The target was a UPF0033 domain-containing protein from a Myxococcales bacterium. Its binding site centred on a helical stretch bearing Arg39, Gln40, Arg43, Ser46 and Leu47, flanked by strands carrying Phe52, Ile55 and Trp63 and by loop residues such as Leu77.

Target sequence: MDLRGEICPLTFVQIKLWLEEAPIGSTLEVLLDHEPATRQIPRSLSLFGQRFDGIEEIETGLWRLELTKVTPDPTELVP

Starting antibody Fv: VH: QVQLQQWGAGLLKPSETLSLTCGVYGESLSGYFWSWVRQPPGKRLEWIGEIFYTGYATYHPSLKSRVTISLDMSKNQFSLNLTSVTAADTAVYFCARLVIRRGSGFAPWGQGTLVTVSS VL: DIQMTQSPSFVSASVGDRVTITCRASQGVGIFLAWYQQKPGKAPKLVIYAISRLQSGVPSRFSGSGSGTEFTLTISSLQPEDFATYYCQHSYDYYSFGQGTKLEIK

Predicted structure:
């Protein structure tokens, strides 16, 4: 998923839409060039019960973020 | 039950390097962000930085040039180094885990270490 | 940088009272808002996360509400162990804490 040029909160909105359609166990790789999203996306994944797998700056100002769908309802906050 | 215990020298002279270590007991470092937060006497809490267990670290911009957070996966520990200290760095320093299963917040915390930088 | 401002700075109250503490952010922080309790000489303790979610082990007399830039922590019936300093905290970008509200026995 290429989110270059996107800014918060739209970056997580796109991930959430993918989570709604994806099977449990699916992985997603996300490209980001909006630096605040590198902090907000892991925190949002945590709140919605999904697994943040890691993030790497692959070039200056470009990040690759990985996540896994681990809960069936990505629109509900974890209790 | 996760517990954090911290240690390191509490009395420094100006220009020295602050070095603290946090040991994590009852759970692995894996899968979590690990943070350092400080509280100057009588003032609010100030976040210093965090590290994900893979080694990816983020620091508060005001401290980024002087701060390093590191992991030791074999000892289940993480550490704080803050270079070129001044009296403004006098504070109680806490290690903490970012809660990822129950939202965004720090729990548990270490017991705190008072670091005094003499003038 | 997002500034967090609490009011009041100081509350004097009696056991059994209902207490409300307000936190105002300089810009919207979404759902990334938490509350902490701190007693002298101790580490902070997480009370509320995600605006209104109660942390495990925290009594149900604690509640949180708000949206956008204005948030509240409410203690419905104050107990002796609730006298402490309370901090709000956002995690929208970095992490920033409010200046605190000290809750003292009347």
């Amino acid at each position: 998923m290429d989110l270059r040029g996107e800014i918060c909160p739209l970056t997580f909105v796109q991930i959430k839409l993918w989570l709604e359609e994806a099977p449990i166990g699916s992985t997603l790789e996300v490209l980001l060039d909006h630096e605040p999203a590198t902090r907000q996306i892991p925190r949002s994944l945590s709140l919605f019960g999904q697994r943040f797998d890691g993030i790497e700056e692959i070039e200056t100002g470009l990040w690759r973020l990985e996540l896994t769908k681990v809960t069936p309802d990505p629109t509900e906050l974890v209790p | 039950q996760v517990q954090l215990q911290q240690w390191g020298a509490g009395l420094l002279k100006p220009s020295e390097t602050l070095s603290l270590t946090c040991g994590v007991y009852g759970e692995s470092l894996s899968g979590y962000f690990w943070s350092w937060v400080r509280q100057p006497p009588g003032k609010r809490l100030e976040w210093i930085g965090e590290i994900f267990y893979t080694g990816y670290a983020t620091y508060h911009p005001s401290l980024k040039s002087r701060v390093t957070i590191s992991l030791d996966m074999s000892k289940n520990q993480f550490s704080l180094n803050l270079t070129s200290v001044t009296a403004a760095d006098t504070a109680v320093y806490f290690c903490a885990r970012l809660v990822i299963r129950r939202g965004s917040g720090f729990a548990p915390w270490g017991q705190g270490t008072l670091v005094t930088v003499s003038s | 940088d997002i500034q967090m401002t609490q009011s009041p700075s100081f509350v004097s109250a009696s056991v059994g009272d209902r207490v409300t503490i307000t936190c105002r952010a300089s810009q919207g922080v979404g759902i990334f808002l938490a509350w902490y309790q701190q007693k002298p000489g101790k580490a902070p303790k997480l009370v509320i996360y995600a605006i209104s979610r109660l942390q495990s082990g925290v009594p149900s007399r604690f509640s949180g509400s708000g949206s956008g830039t204005e948030f509240t922590l409410t203690i419905s019936s104050l107990q002796p162990e609730d006298f402490a300093t309370y901090y709000c905290q956002h995690s929208y970008d970095y992490y920033s804490f409010g200046q605190g509200t000290k809750l003292e026995i009347k």

Residues were numbered sequentially along each chain, and those without a heavy-chain or light-chain label belong to the target. All structures and binding outcomes came from a predictive model, and none was measured experimentally. Each mutant was built on and compared with the baseline, the best design up to that point.

Per the model, changing heavy-chain Phe52 to Leu, light-chain Tyr49 to Leu and light-chain Arg53 to Tyr probably impaired recognition severely. Heavy-chain Phe52, in CDR-H2, had lain against the target's Phe52, Asp53 and Gly54. Light-chain Arg53 had contacted Leu77, while light-chain Tyr49 had only grazed Val78 and Pro79. The mutant could not be placed reliably, and no single change could be blamed.

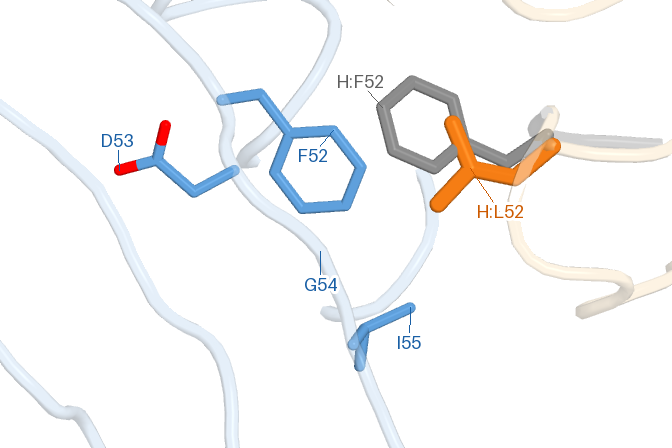
Heavy-chain Phe52 to Leu is overlaid on the baseline pose near target Phe52, Asp53 and Gly54, with the old side chain gray, the new one orange and target residues blue. Throughout, dashed lines are the polar contacts of just the one model drawn; the text follows the consensus of the predictions, so the two can differ.

Changing heavy-chain Tyr56 to Val sharply decreased predicted affinity. This CDR-H2 tyrosine had packed against Ile55 and Trp63 and hydrogen-bonded to the latter. Valine, which left the binding mode uncertain, was probably too short to cover this hydrophobic patch.

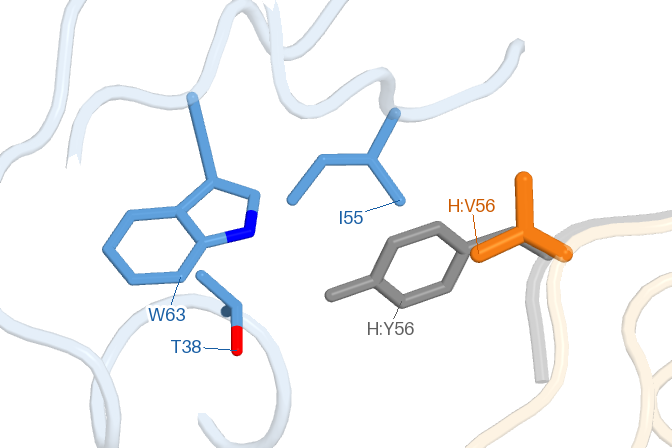
Heavy-chain Tyr56 to Val is overlaid on the baseline pose beside Ile55 and Trp63.

With heavy-chain Phe33 to Gln, heavy-chain Thr54 to Lys and light-chain Tyr92 to Lys, modelled binding got much worse. Heavy-chain Phe33 had covered Pro42 and Phe52, heavy-chain Thr54 had brushed Asp53, and light-chain Tyr92 had met Gln40 through packing and a backbone hydrogen bond. No dependable complex emerged, possibly because polar side chains had replaced both rings, although the changes were not separated.

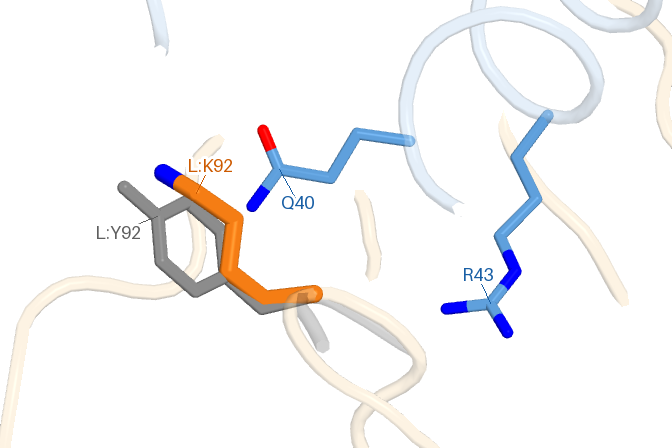
Light-chain Tyr92 to Lys is overlaid on the baseline pose near Gln40 and Arg43.

The model indicated that heavy-chain Ile100 to Val, heavy-chain Arg102 to Pro and light-chain Tyr49 to Phe together probably enhanced recognition. In CDR-H3, the valine kept the backbone hydrogen bond to Ser46 but gave up isoleucine's packing there. The proline rested on Val78, whereas the arginine had only skimmed Pro79, and the framework phenylalanine made no lasting contact. Proline may have stiffened the loop, but its contribution was not isolated. This mutant became the baseline.

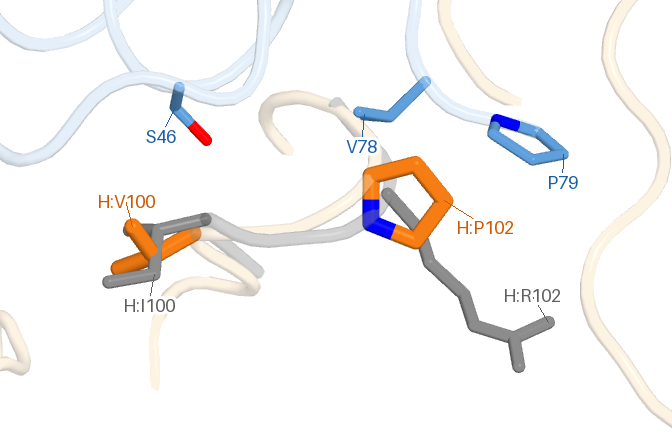
Heavy-chain Arg102 to Pro and Ile100 to Val are shown with Ser46, Val78 and Pro79.

The light-chain Ser91 to Gly change left predicted affinity about the same. This CDR-L3 position hydrogen-bonded to Arg43 through its backbone, which glycine did too. Heavy-chain Pro102 lost its contact with Val78, and the change was not kept.

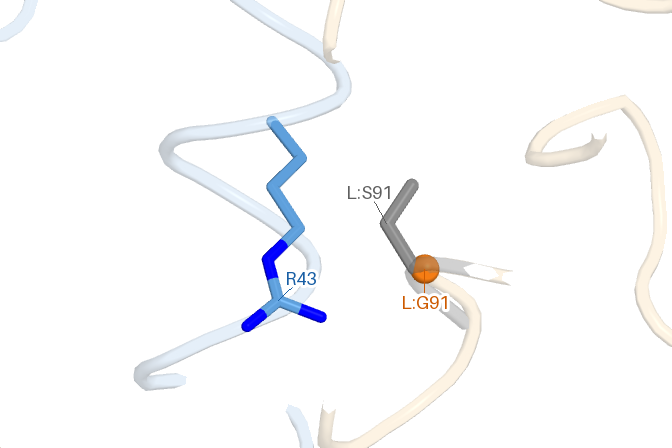
Light-chain Ser91 to Gly is shown beside Arg43.

For heavy-chain Thr58 to Gly, light-chain Tyr92 to Phe and light-chain Asp93 to Gly, computed binding became far poorer. The threonine had packed against Arg39 and the tyrosine against Gln40. The aspartate had formed a salt bridge with Arg39 and backbone hydrogen bonds to Arg39 and Arg43. The glycines removed side chains that had held Arg39, which may explain why no convincing pose was found.

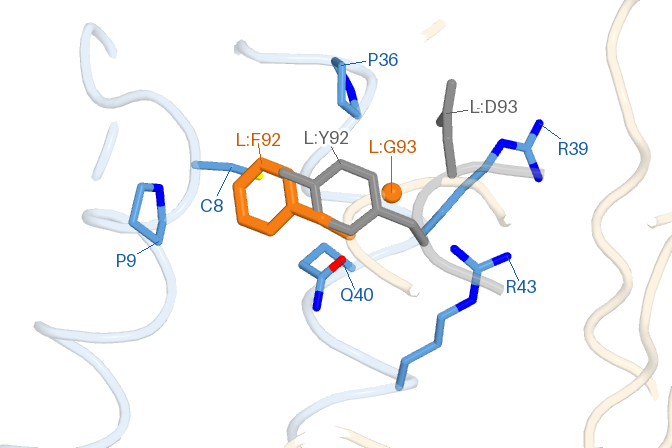
Light-chain Asp93 to Gly and Tyr92 to Phe are shown with Arg39, Gln40 and Arg43.

According to the model, light-chain Asp93 to Ser alone probably impaired recognition greatly. Serine could in principle have kept the backbone hydrogen bonds, but not the salt bridge. The absence of a reliable pose suggested that Arg39 needed a negatively charged partner here.

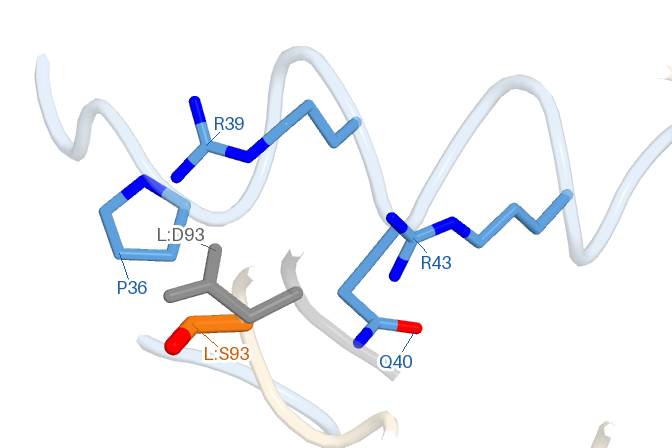
Light-chain Asp93 to Ser is shown near Arg39 and Arg43.

The heavy-chain Tyr56 to Leu change lowered expected affinity steeply and left the complex ill-defined. Leucine was larger than valine but likewise failed to replace tyrosine against Ile55 and Trp63. Hydrophobicity alone therefore seemed insufficient, with either the ring or its hydrogen bond being missed.

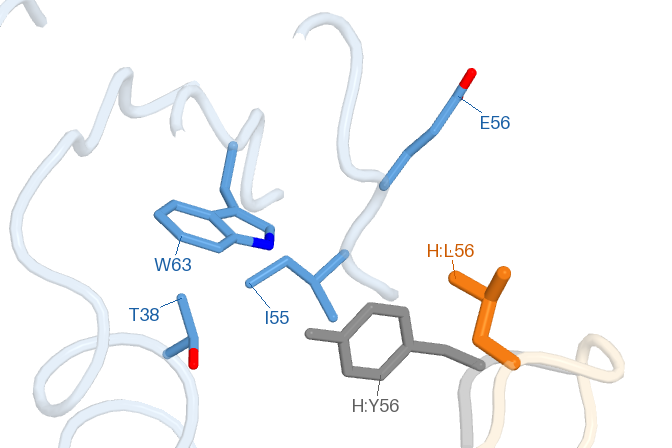
Heavy-chain Tyr56 to Leu is overlaid on the baseline pose beside Ile55 and Trp63.

When heavy-chain Thr58 was changed to Glu, predicted binding got much worse. An acid might have paired with Arg39, on which the threonine had rested, yet the model settled on no trustworthy arrangement. The contacts did not explain this, though glutamate may have been too long or repelled by nearby Glu35.

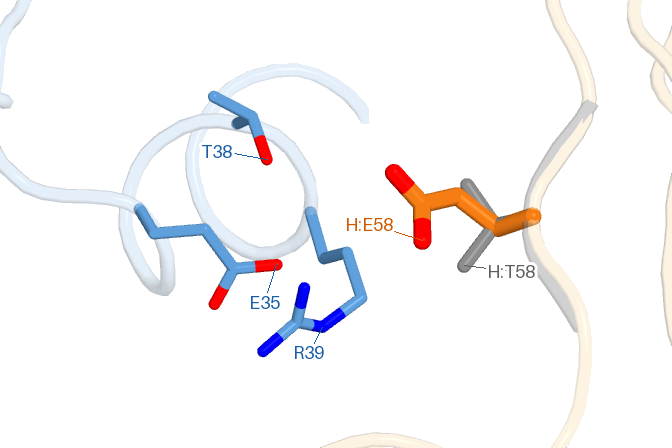
Heavy-chain Thr58 to Glu is overlaid on the baseline pose near Glu35, Thr38 and Arg39.

Per the model, light-chain Asp93 to Ala probably weakened recognition severely, again without a credible pose. Like serine and glycine, alanine offered no charge to Arg39, reinforcing the inference that the salt bridge anchored this loop.

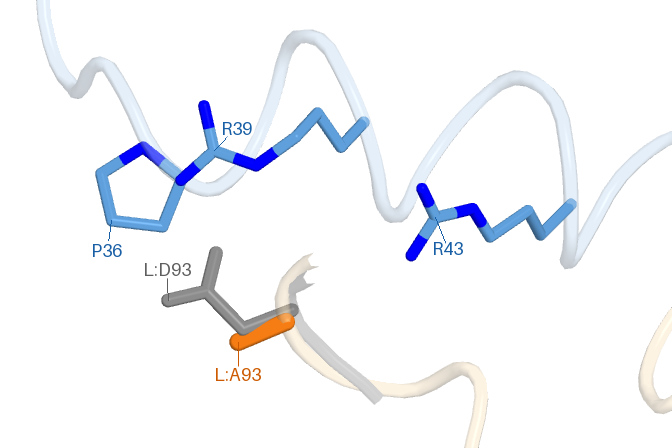
Light-chain Asp93 to Ala is overlaid on the baseline pose near Arg39 and Arg43.

Changing heavy-chain Pro102 to Leu greatly decreased computed affinity. The proline had packed against Val78, whereas the leucine mutant could not be positioned with confidence. Leucine may have crowded the neighbouring target residues or let CDR-H3 change shape.

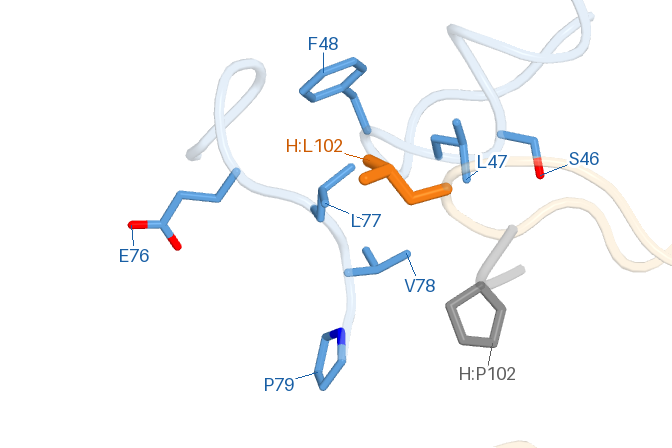
Heavy-chain Pro102 to Leu is overlaid on the baseline pose near Leu47, Val78 and Pro79.

With light-chain Tyr95 to Ile, modelled binding got better. The CDR-L3 tyrosine had both packed against and hydrogen-bonded to Arg43, while isoleucine kept only the packing. Light-chain Asp93 also lost its backbone hydrogen bond to Arg39. These losses did not account for the gain, although a compact aliphatic group may have fitted the arginine's hydrocarbon stem more closely. The change was carried forward.

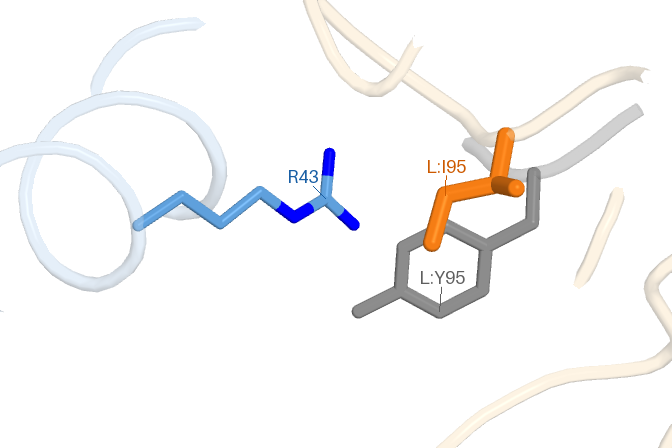
Light-chain Tyr95 to Ile is shown beside Arg43.

In the model, heavy-chain Tyr56 to Trp, heavy-chain Thr58 to Asn and light-chain Phe32 to Leu probably enhanced recognition greatly. Tryptophan covered Ile55 and Trp63 without tyrosine's hydrogen bond, suggesting that aromatic surface was what valine and leucine had lacked. Asparagine stayed against Arg39. In CDR-L1, the leucine retained Arg43 and Leu47 and exchanged Ser44 for Gln40.

Elsewhere, heavy-chain Val99 gained packing on Arg43 and heavy-chain Pro102 on Leu47, while light-chain Tyr92 reached Cys8 but lost its backbone hydrogen bond to Gln40. The binder appeared to have settled more closely around the helix. All three changes entered the baseline, with none individually credited.

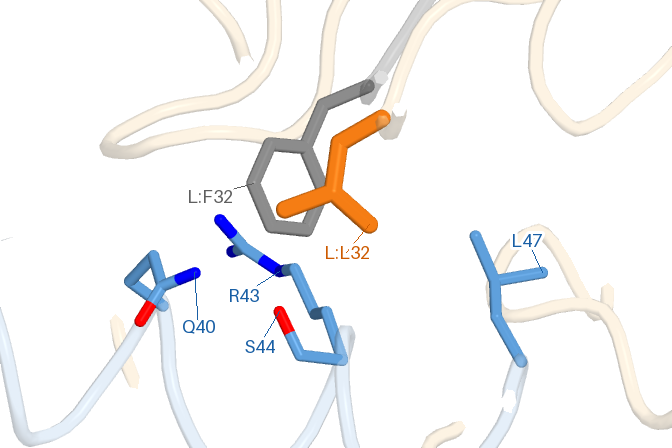
Light-chain Phe32 to Leu is shown with Gln40, Arg43, Ser44 and Leu47.

The heavy-chain Val99 to Thr change decreased predicted affinity and was dropped. The CDR-H3 valine had packed against Arg43, which threonine scarcely reached, and light-chain Tyr92 lost contact with Cys8. Because the two side chains are similar in shape, the likely cause was the replacement of a methyl group by a polar hydroxyl.

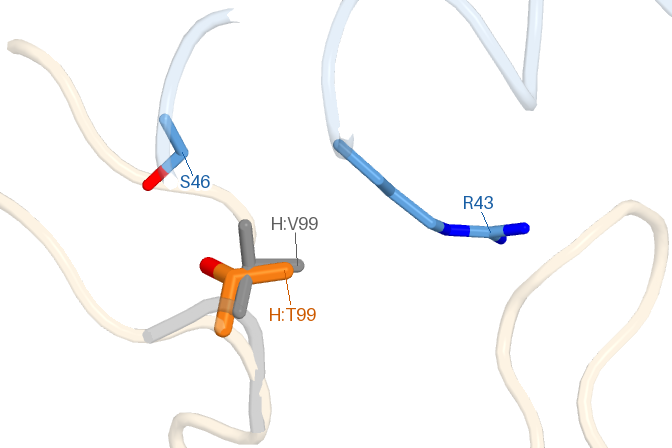
Heavy-chain Val99 to Thr is shown near Arg43 and Ser46.

For heavy-chain Trp56 to Tyr, light-chain Gly30 to Leu and light-chain Arg53 to Ile, expected binding got far worse. The tyrosine kept Ile55 but lost Trp63, and the isoleucine did not maintain arginine's contact with Leu77. The leucine reached Pro9, where glycine had made no steady contact, and heavy-chain Arg101 met Gly49. These additions apparently did not compensate, especially as heavy-chain Val99 and Pro102 disengaged from Arg43 and Leu47. The responsible change was not identified, and the baseline stood.

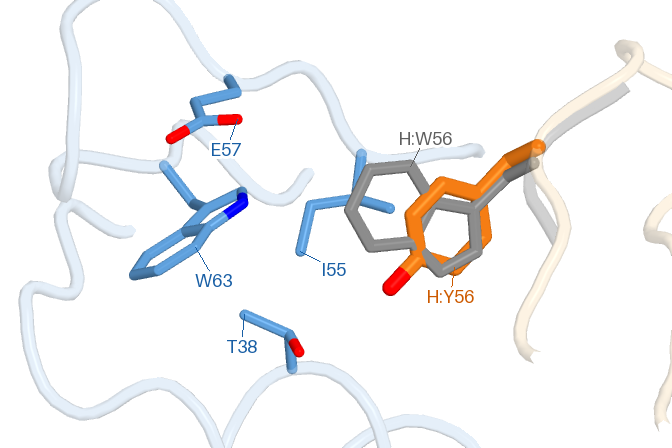
Heavy-chain Trp56 to Tyr is shown near Ile55, Glu57 and Trp63.

The best design overall carried heavy-chain Trp56, Asn58, Val100 and Pro102 with light-chain Leu32, Phe49 and Ile95. It was predicted to bind far better than the starting antibody, through a confidently modelled interface.

Final design: VH: QVQLQQWGAGLLKPSETLSLTCGVYGESLSGYFWSWVRQPPGKRLEWIGEIFYTGWANYHPSLKSRVTISLDMSKNQFSLNLTSVTAADTAVYFCARLVVRPGSGFAPWGQGTLVTVSS VL: DIQMTQSPSFVSASVGDRVTITCRASQGVGILLAWYQQKPGKAPKLVIFAISRLQSGVPSRFSGSGSGTEFTLTISSLQPEDFATYYCQHSYDYISFGQGTKLEIK

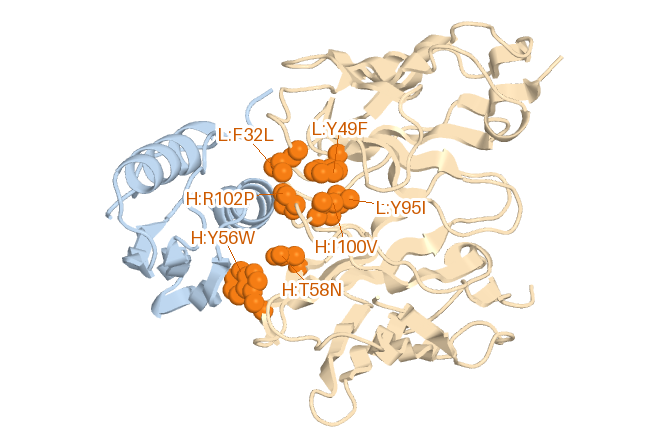
The final complex is shown with the target pale blue, the binder pale orange and side chains that differ from the start as orange spheres.

Overall, the predictions favored a binder that engaged the target's Arg39 and Arg43 through both charge and packing. Light-chain Asp93 supplied the salt bridge to Arg39, with neutral heavy-chain Asn58 and light-chain Tyr94 alongside. Heavy-chain Glu50, never varied, paired with Arg43, which was surrounded by nonpolar heavy-chain Val99 and light-chain Leu32 and Ile95. On the strands, the model preferred a large aromatic at heavy-chain 56 over Ile55 and Trp63. The best design also kept heavy-chain Phe33 and Phe52 against the target's Phe52, heavy-chain Pro102 against Leu47 and light-chain Arg53 against Leu77. The predictions argued against neutralizing light-chain 93 and, in the heavy chain, against aliphatic residues at 56, glutamate at 58, polar threonine at 99 and leucine at 102.